How does a binder grip a surface that offers so few handles? The site in question, on a putative quinol monooxygenase from Actinomycetes, centred on a helix rich in alanine, whose methyl groups can form neither hydrogen bonds nor salt bridges. Around them lay aromatic rings, a proline and several charged side chains, so a partner had to accommodate both nonpolar and polar chemistry.

The target sequence: MLTAILDLSLRPDDLEASLATLREILVDTRAFPGCAGVEVLVDTTDPTHVVVFERWDSDEADAAYRAWRAGEGASGLGDLLAAPPTLTRFHTVD

The starting design, an 88-residue helical minibinder: DELEKKYERLKKGMEEGLEELKKELEKKGDPSKASEIVELIISFLDYLKNDKKALDAVLKVFEKRKKEEGAIGALEWMIDILTNSAFQ

Folding the sequences together gives this model.
């Protein structure tokens, strides 16, 4: 089980529309083979700070998903962002 | 069949890149890294063999990068994806 944490800084100029677009992008994420779940988290002190919490059955499933987004599955996520996103991956210990 | 043909194309392209990468790693004196990379590639190919959507997606991107950066460049990108170096 791999956990991917995608840290986003959204542009402030229509957060509701940006979150709606992000939700649409994540439909395909949730449907991709080996995705075990996705949660979208908004920072309680900064509504432009959003974290996408993704769980993947394996490292391979995550890698295949990222490869798809690098090609035909490109989502335009960058258009929503005020700064480059960061992606950190973890394996569950407990 | 068509799925097996795609798998073989990807496997051949990754093997080509791996051969080039092995030469570079031996030149730098780091042969244990080559063994680790081979195991990573074998595991990934084994996964893709059983997932048509994933295989098709990976093949298309791998071949595009191979055309642009050569087999070693495409493989290095693939290794980055597998080892948490991805930008997305």

All structures and binding effects described here were computed, and none was measured.

In the starting model, the binder's second helix lay against the target's E60, A61, A63 and A64. The following loop and third helix ran from the target's F32 and P33 to its E72, while the fourth helix and the tail reached A63, A67 and R89. Each trial modified the best design so far, the incumbent, and was compared with it.

The first trial, Y47A, made the modelled interaction weaker. On the binder's second helix, Y47 had rested against the target's E60 and A61. Alanine removed the whole phenol ring, which probably left that patch uncovered, although the variant could not be placed reliably on the target. Tyrosine stayed.

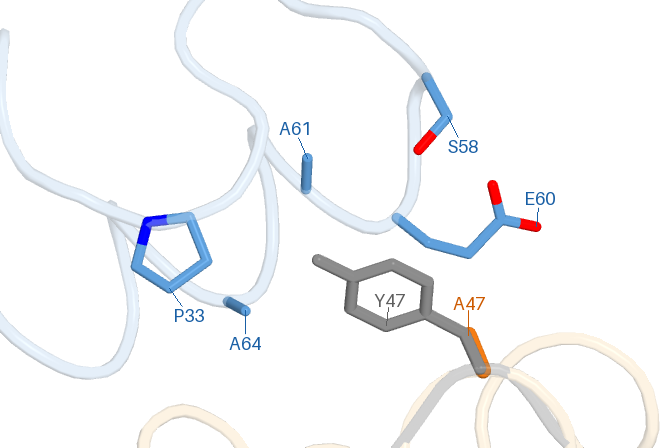
Y47A overlaid on the earlier pose near target E60 and A61, with the old side chain gray, the new one orange and the target's residues blue. Each close-up shows one of several predicted models, with close polar atoms joined by dashes; the text goes by what most predictions agree on, which may be fewer bonds.

S43L, a turn earlier on the same helix, underperformed in silico. The binder's serine had formed a hydrogen bond with the target's E60. Leucine cannot do that, and it would bring a bulky nonpolar group up to a carboxylate. With no dependable pose for the variant, the lost bond and the added bulk both remained possible causes.

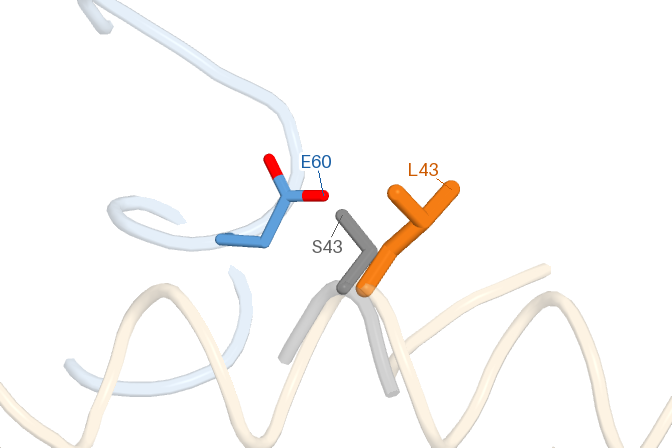
S43L beside target E60.

With N84Q, predicted affinity was essentially unchanged. N84, just beyond the binder's fourth helix, had lain against the target's R89 and hydrogen-bonded to it. Glutamine offers the same amide on a longer arm, but its contacts were uncertain because the complex was not confidently modelled. The starting design remained the incumbent.

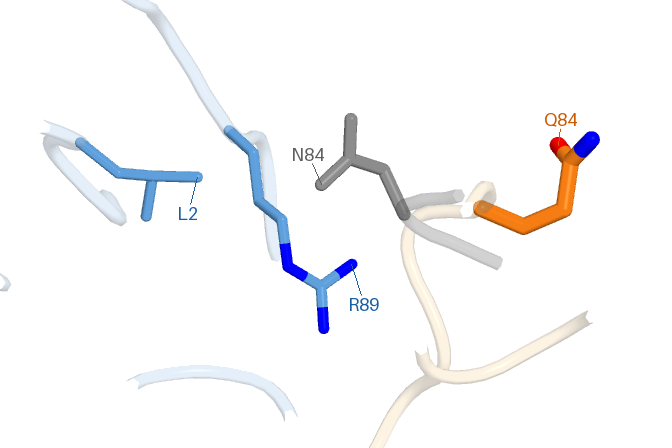
N84Q with target L2 and R89.

The pair V58M+I81F was predicted to be damaging. V58, on the binder's third helix, had covered the target's A64. I81, on the fourth, had touched A63 and made a backbone hydrogen bond to R89. Both replacements were larger and might have held the binder away from the alanines, but no trustworthy pose emerged, and neither could be blamed individually.

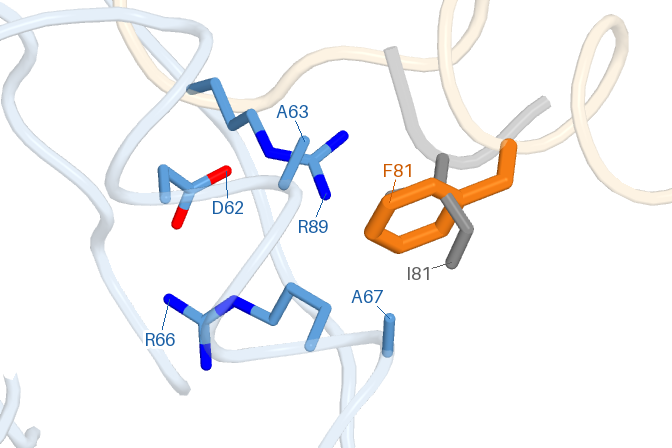
I81F overlaid on the earlier pose, near target A63, R66, A67 and R89.

D51Q made the modelled interaction much stronger. This binder residue, in the loop between the second and third helices, leaned on the target's P33 both before and after, so the contacts alone did not explain the gain. Plausibly a neutral amide was easier to settle against a nonpolar proline ring than a carboxylate, which is costly to strip of water. Q51 entered the incumbent.

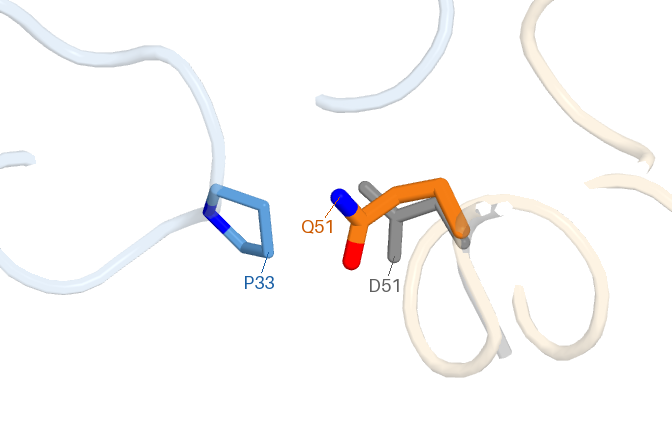
D51Q next to target P33.

V61A was predicted to be tolerated, with no real gain or loss. In the incumbent, V61 on the binder's third helix only grazed the target's A67, A70 and G71, whereas alanine sat against A67. Elsewhere, the binder's W77 picked up contact with A70, and its N84 stopped resting on R89. These shifts may have offset one another, and valine was kept.

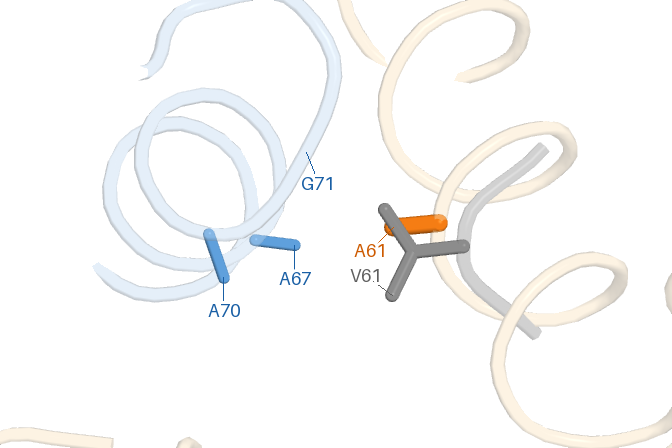
V61A with target A67, A70 and G71.

Predicted affinity was higher with A54S. Near the start of the binder's third helix, alanine had brushed the target's F32 and A64, and serine did the same while also just reaching P33. A hydroxyl may have filled a little spare room, though so faint a contact was a thin explanation. S54 was carried forward alongside Q51.

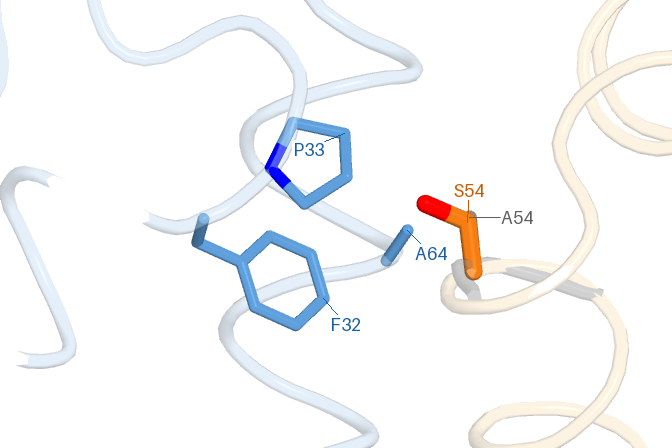
A54S among target F32, P33 and A64.

V61K lowered predicted affinity sharply. The binder's valine had been in only light contact with the target's A67, A70 and G71, and the lysine variant had no reliable pose. Since alanine had been accepted here, the trouble probably lay in adding a long, charged side chain beside small residues that offered no opposite charge.

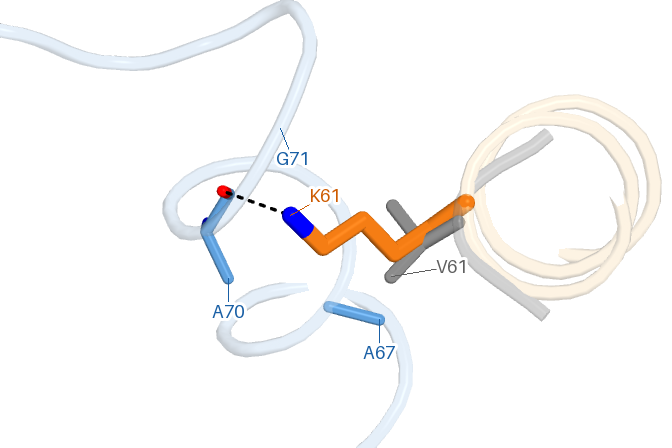
V61K near target A67, A70 and G71.

S43A performed about as well as the incumbent in silico. The binder gave up its hydrogen bond to the target's E60, and alanine kept only a glancing contact with that residue. The bond therefore seemed dispensable, which suggested that leucine's earlier problem had been its bulk. Serine remained in place.

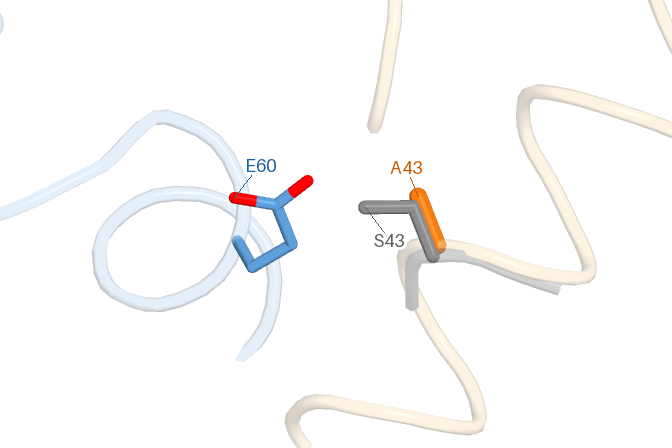
S43A beside target E60.

For V58I+T83S, the modelled interaction was far weaker. The binder's V58 had sat on the target's A64, while T83, at the end of the fourth helix, had scarcely reached R89. The variant could not be confidently positioned. An extra carbon at 58 might have crowded a close fit, but the methyl lost at 83 could equally have disturbed the binder's own packing.

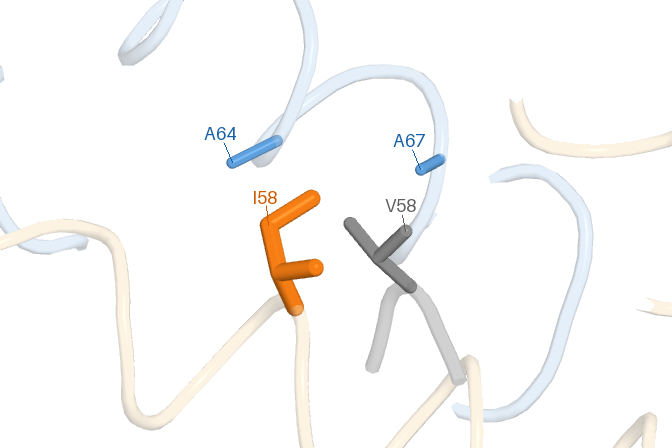
V58I with target A64 and A67.

K53R+L82M outperformed the incumbent in silico. On the binder's third helix, arginine lay against the target's F32 and P33, as lysine had. On the fourth, methionine took over leucine's contact with A63, and W77 gained contact with A70. A flat guanidinium group can spread over rings, and flexible methionine can mould itself to a shallow surface, so either might have helped. Both joined Q51 and S54 in the incumbent.

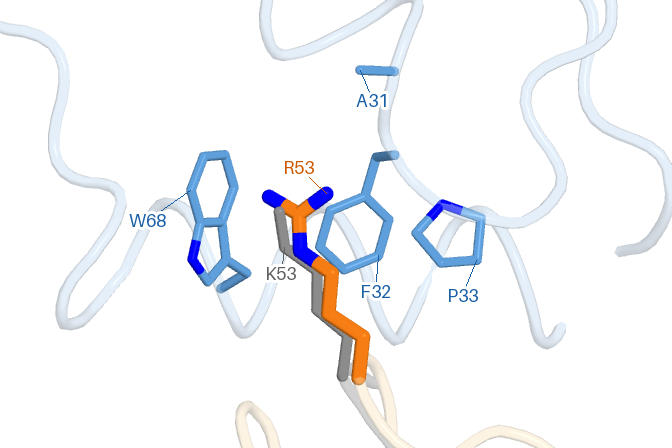
K53R with target A31, F32, P33 and W68.

Y47A, now tried on this updated background, was predicted to be severely damaging. Once again the binder lost the ring that had covered the target's E60 and A61, and once again no convincing pose was found. The gains made elsewhere had evidently not made the tyrosine redundant.

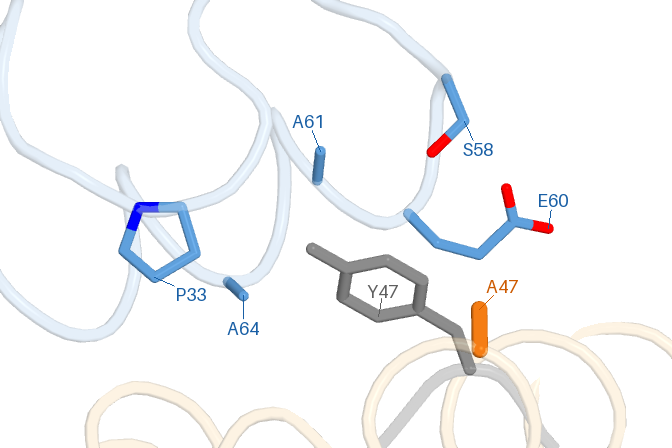
Y47A overlaid on the earlier pose, near target P33, S58, E60, A61 and A64.

F44W+S54I left predicted affinity much lower. F44, on the binder's second helix, had spanned the target's E60, A63 and A64, and S54 had lightly touched F32, P33 and A64. Two larger side chains around the same alanine could have overfilled the interface. That remained an inference, since the pose was uncertain and the replacements came together.

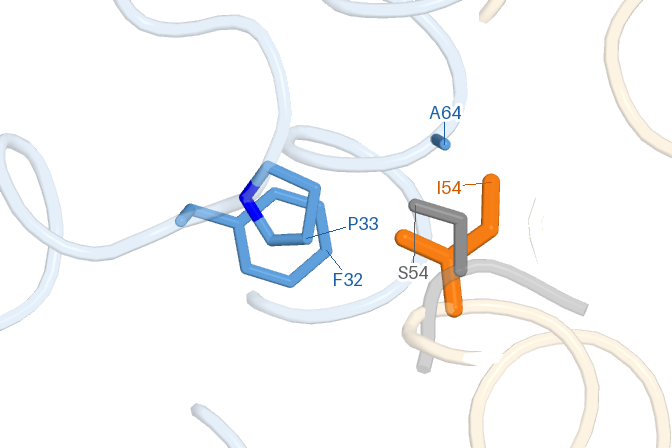
S54I overlaid on the earlier pose, with target F32, P33 and A64.

S54K+V61A underperformed by a wide margin in silico. The binder's S54 had been close to the target's F32, P33 and A64, and its V61 had skimmed A67 and G71. No reliable pose showed what became of those contacts. Suspicion fell on the lysine, because V61A had been harmless alone, albeit in an earlier incumbent.

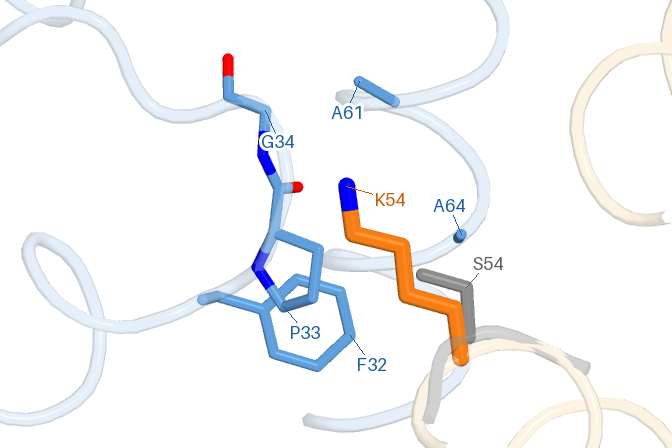
S54K overlaid on the earlier pose, near target F32, P33, A61 and A64.

With Y47H, the modelled interaction weakened greatly. Histidine kept an aromatic ring at the binder position facing the target's E60 and A61, but a smaller, more polar one, and the complex could not be modelled with confidence. Taken with the alanine results, this suggested that the position needed the reach or breadth of tyrosine.

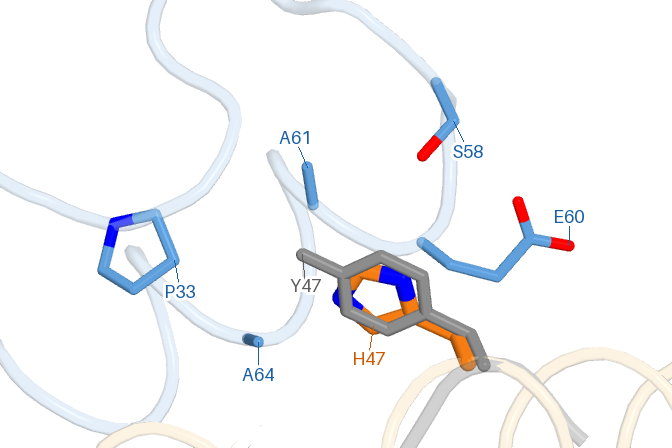
Y47H with target S58, E60, A61 and A64.

S54K on its own was predicted to be highly damaging. The lysine was thus enough to produce a large loss without V61A. Although the variant had no dependable pose, the space that the binder's serine occupied near the target's F32, P33 and A64 was probably too confined and nonpolar for a long, charged side chain.

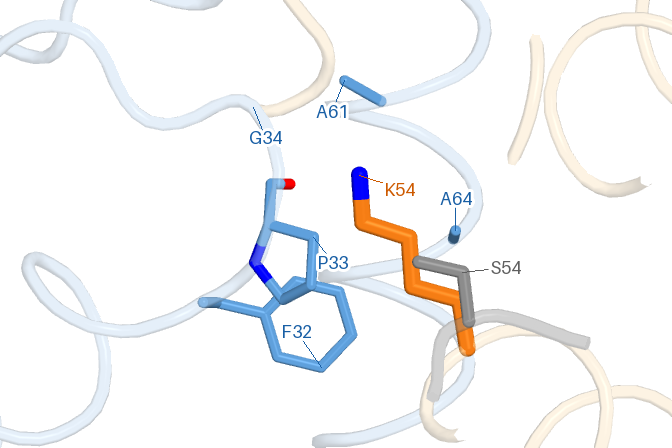
S54K overlaid on the earlier pose, beside target F32, P33, G34 and A64.

R53K+S54K also gave far lower predicted affinity. This pair restored the original lysine at binder position 53, where arginine had covered the target's F32 and P33, but that did not rescue the lysine next door, and the pose was again uncertain. Because S54K alone had been so costly, the trial said little about arginine versus lysine at 53.

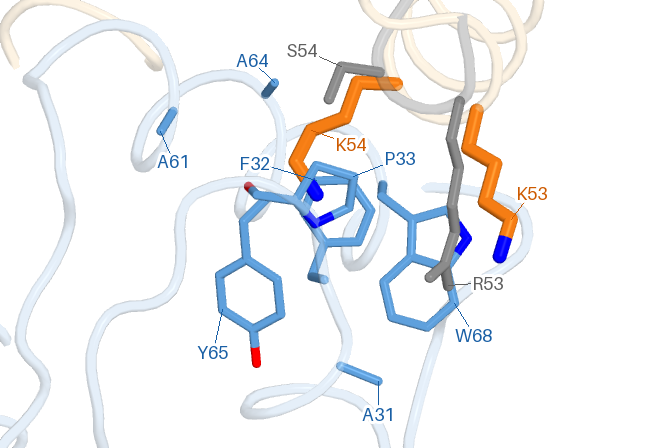
R53K+S54K overlaid on the earlier pose, near target F32, P33, A64 and W68.

A57M made the modelled interaction considerably weaker. On the binder's third helix, A57 had pressed its methyl group against the target's W68. Here the target supplied the large side chain and the binder the small one, so methionine probably had too little room, though no reliable pose confirmed a clash. Alanine was retained.

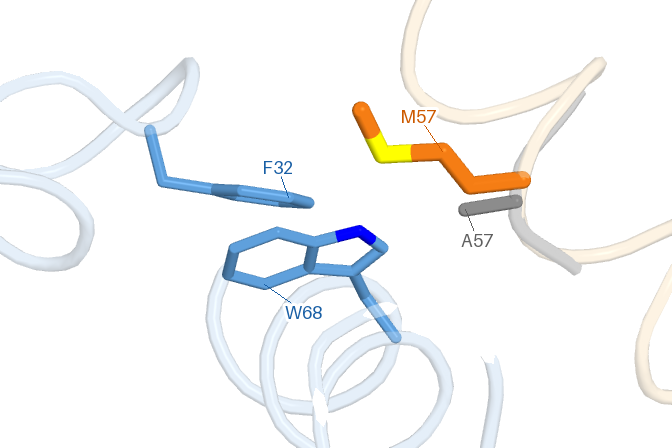
A57M with target F32 and W68.

The best design overall was therefore D51Q+K53R+A54S+L82M. Its predicted binding was much stronger than that of the starting design, and its interface was modelled with confidence.

Its sequence: DELEKKYERLKKGMEEGLEELKKELEKKGDPSKASEIVELIISFLDYLKNQKRSLDAVLKVFEKRKKEEGAIGALEWMIDIMTNSAFQ

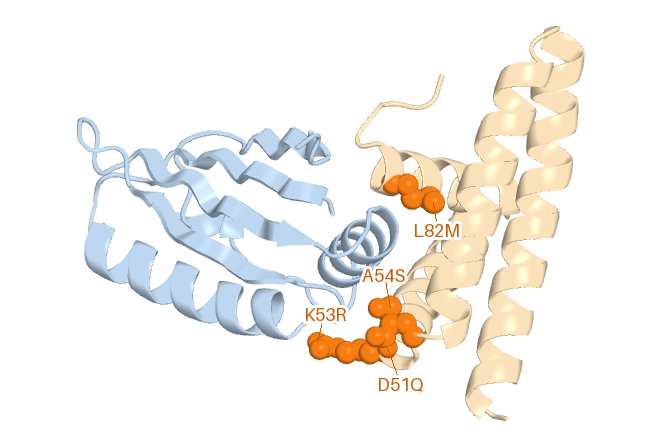
The whole final complex, with the target pale blue, the binder pale orange and the side chains that differ from the start as orange spheres.

What, then, did this target want from a binder? The predictions favored close, largely nonpolar coverage of its alanine-rich helix. The binder's Y47 covered E60 and A61, and neither alanine nor histidine could stand in for it. F44, V58, I81 and M82 covered A63 and A64, with W77 on A70. Enlarging 44, 58 or 81 was unfavorable, but was only tested in pairs. Two polar links, a salt bridge from the binder's K60 to E72 and a backbone hydrogen bond from I81 to R89, persisted without their importance being isolated.

At the target's F32 and P33, the predictions favored neutral glutamine over aspartate at binder position 51, the clearest single gain, and a small serine at 54. Arginine at 53 was favored in combination with methionine at 82. Other positions seemed to call for small side chains: serine or alanine at 43, alanine at 57 opposite W68, and valine or alanine at 61. The changes to avoid, by these predictions, were shrinking the ring at 47, adding bulk at 43 or 57, and placing lysine at 54 or 61.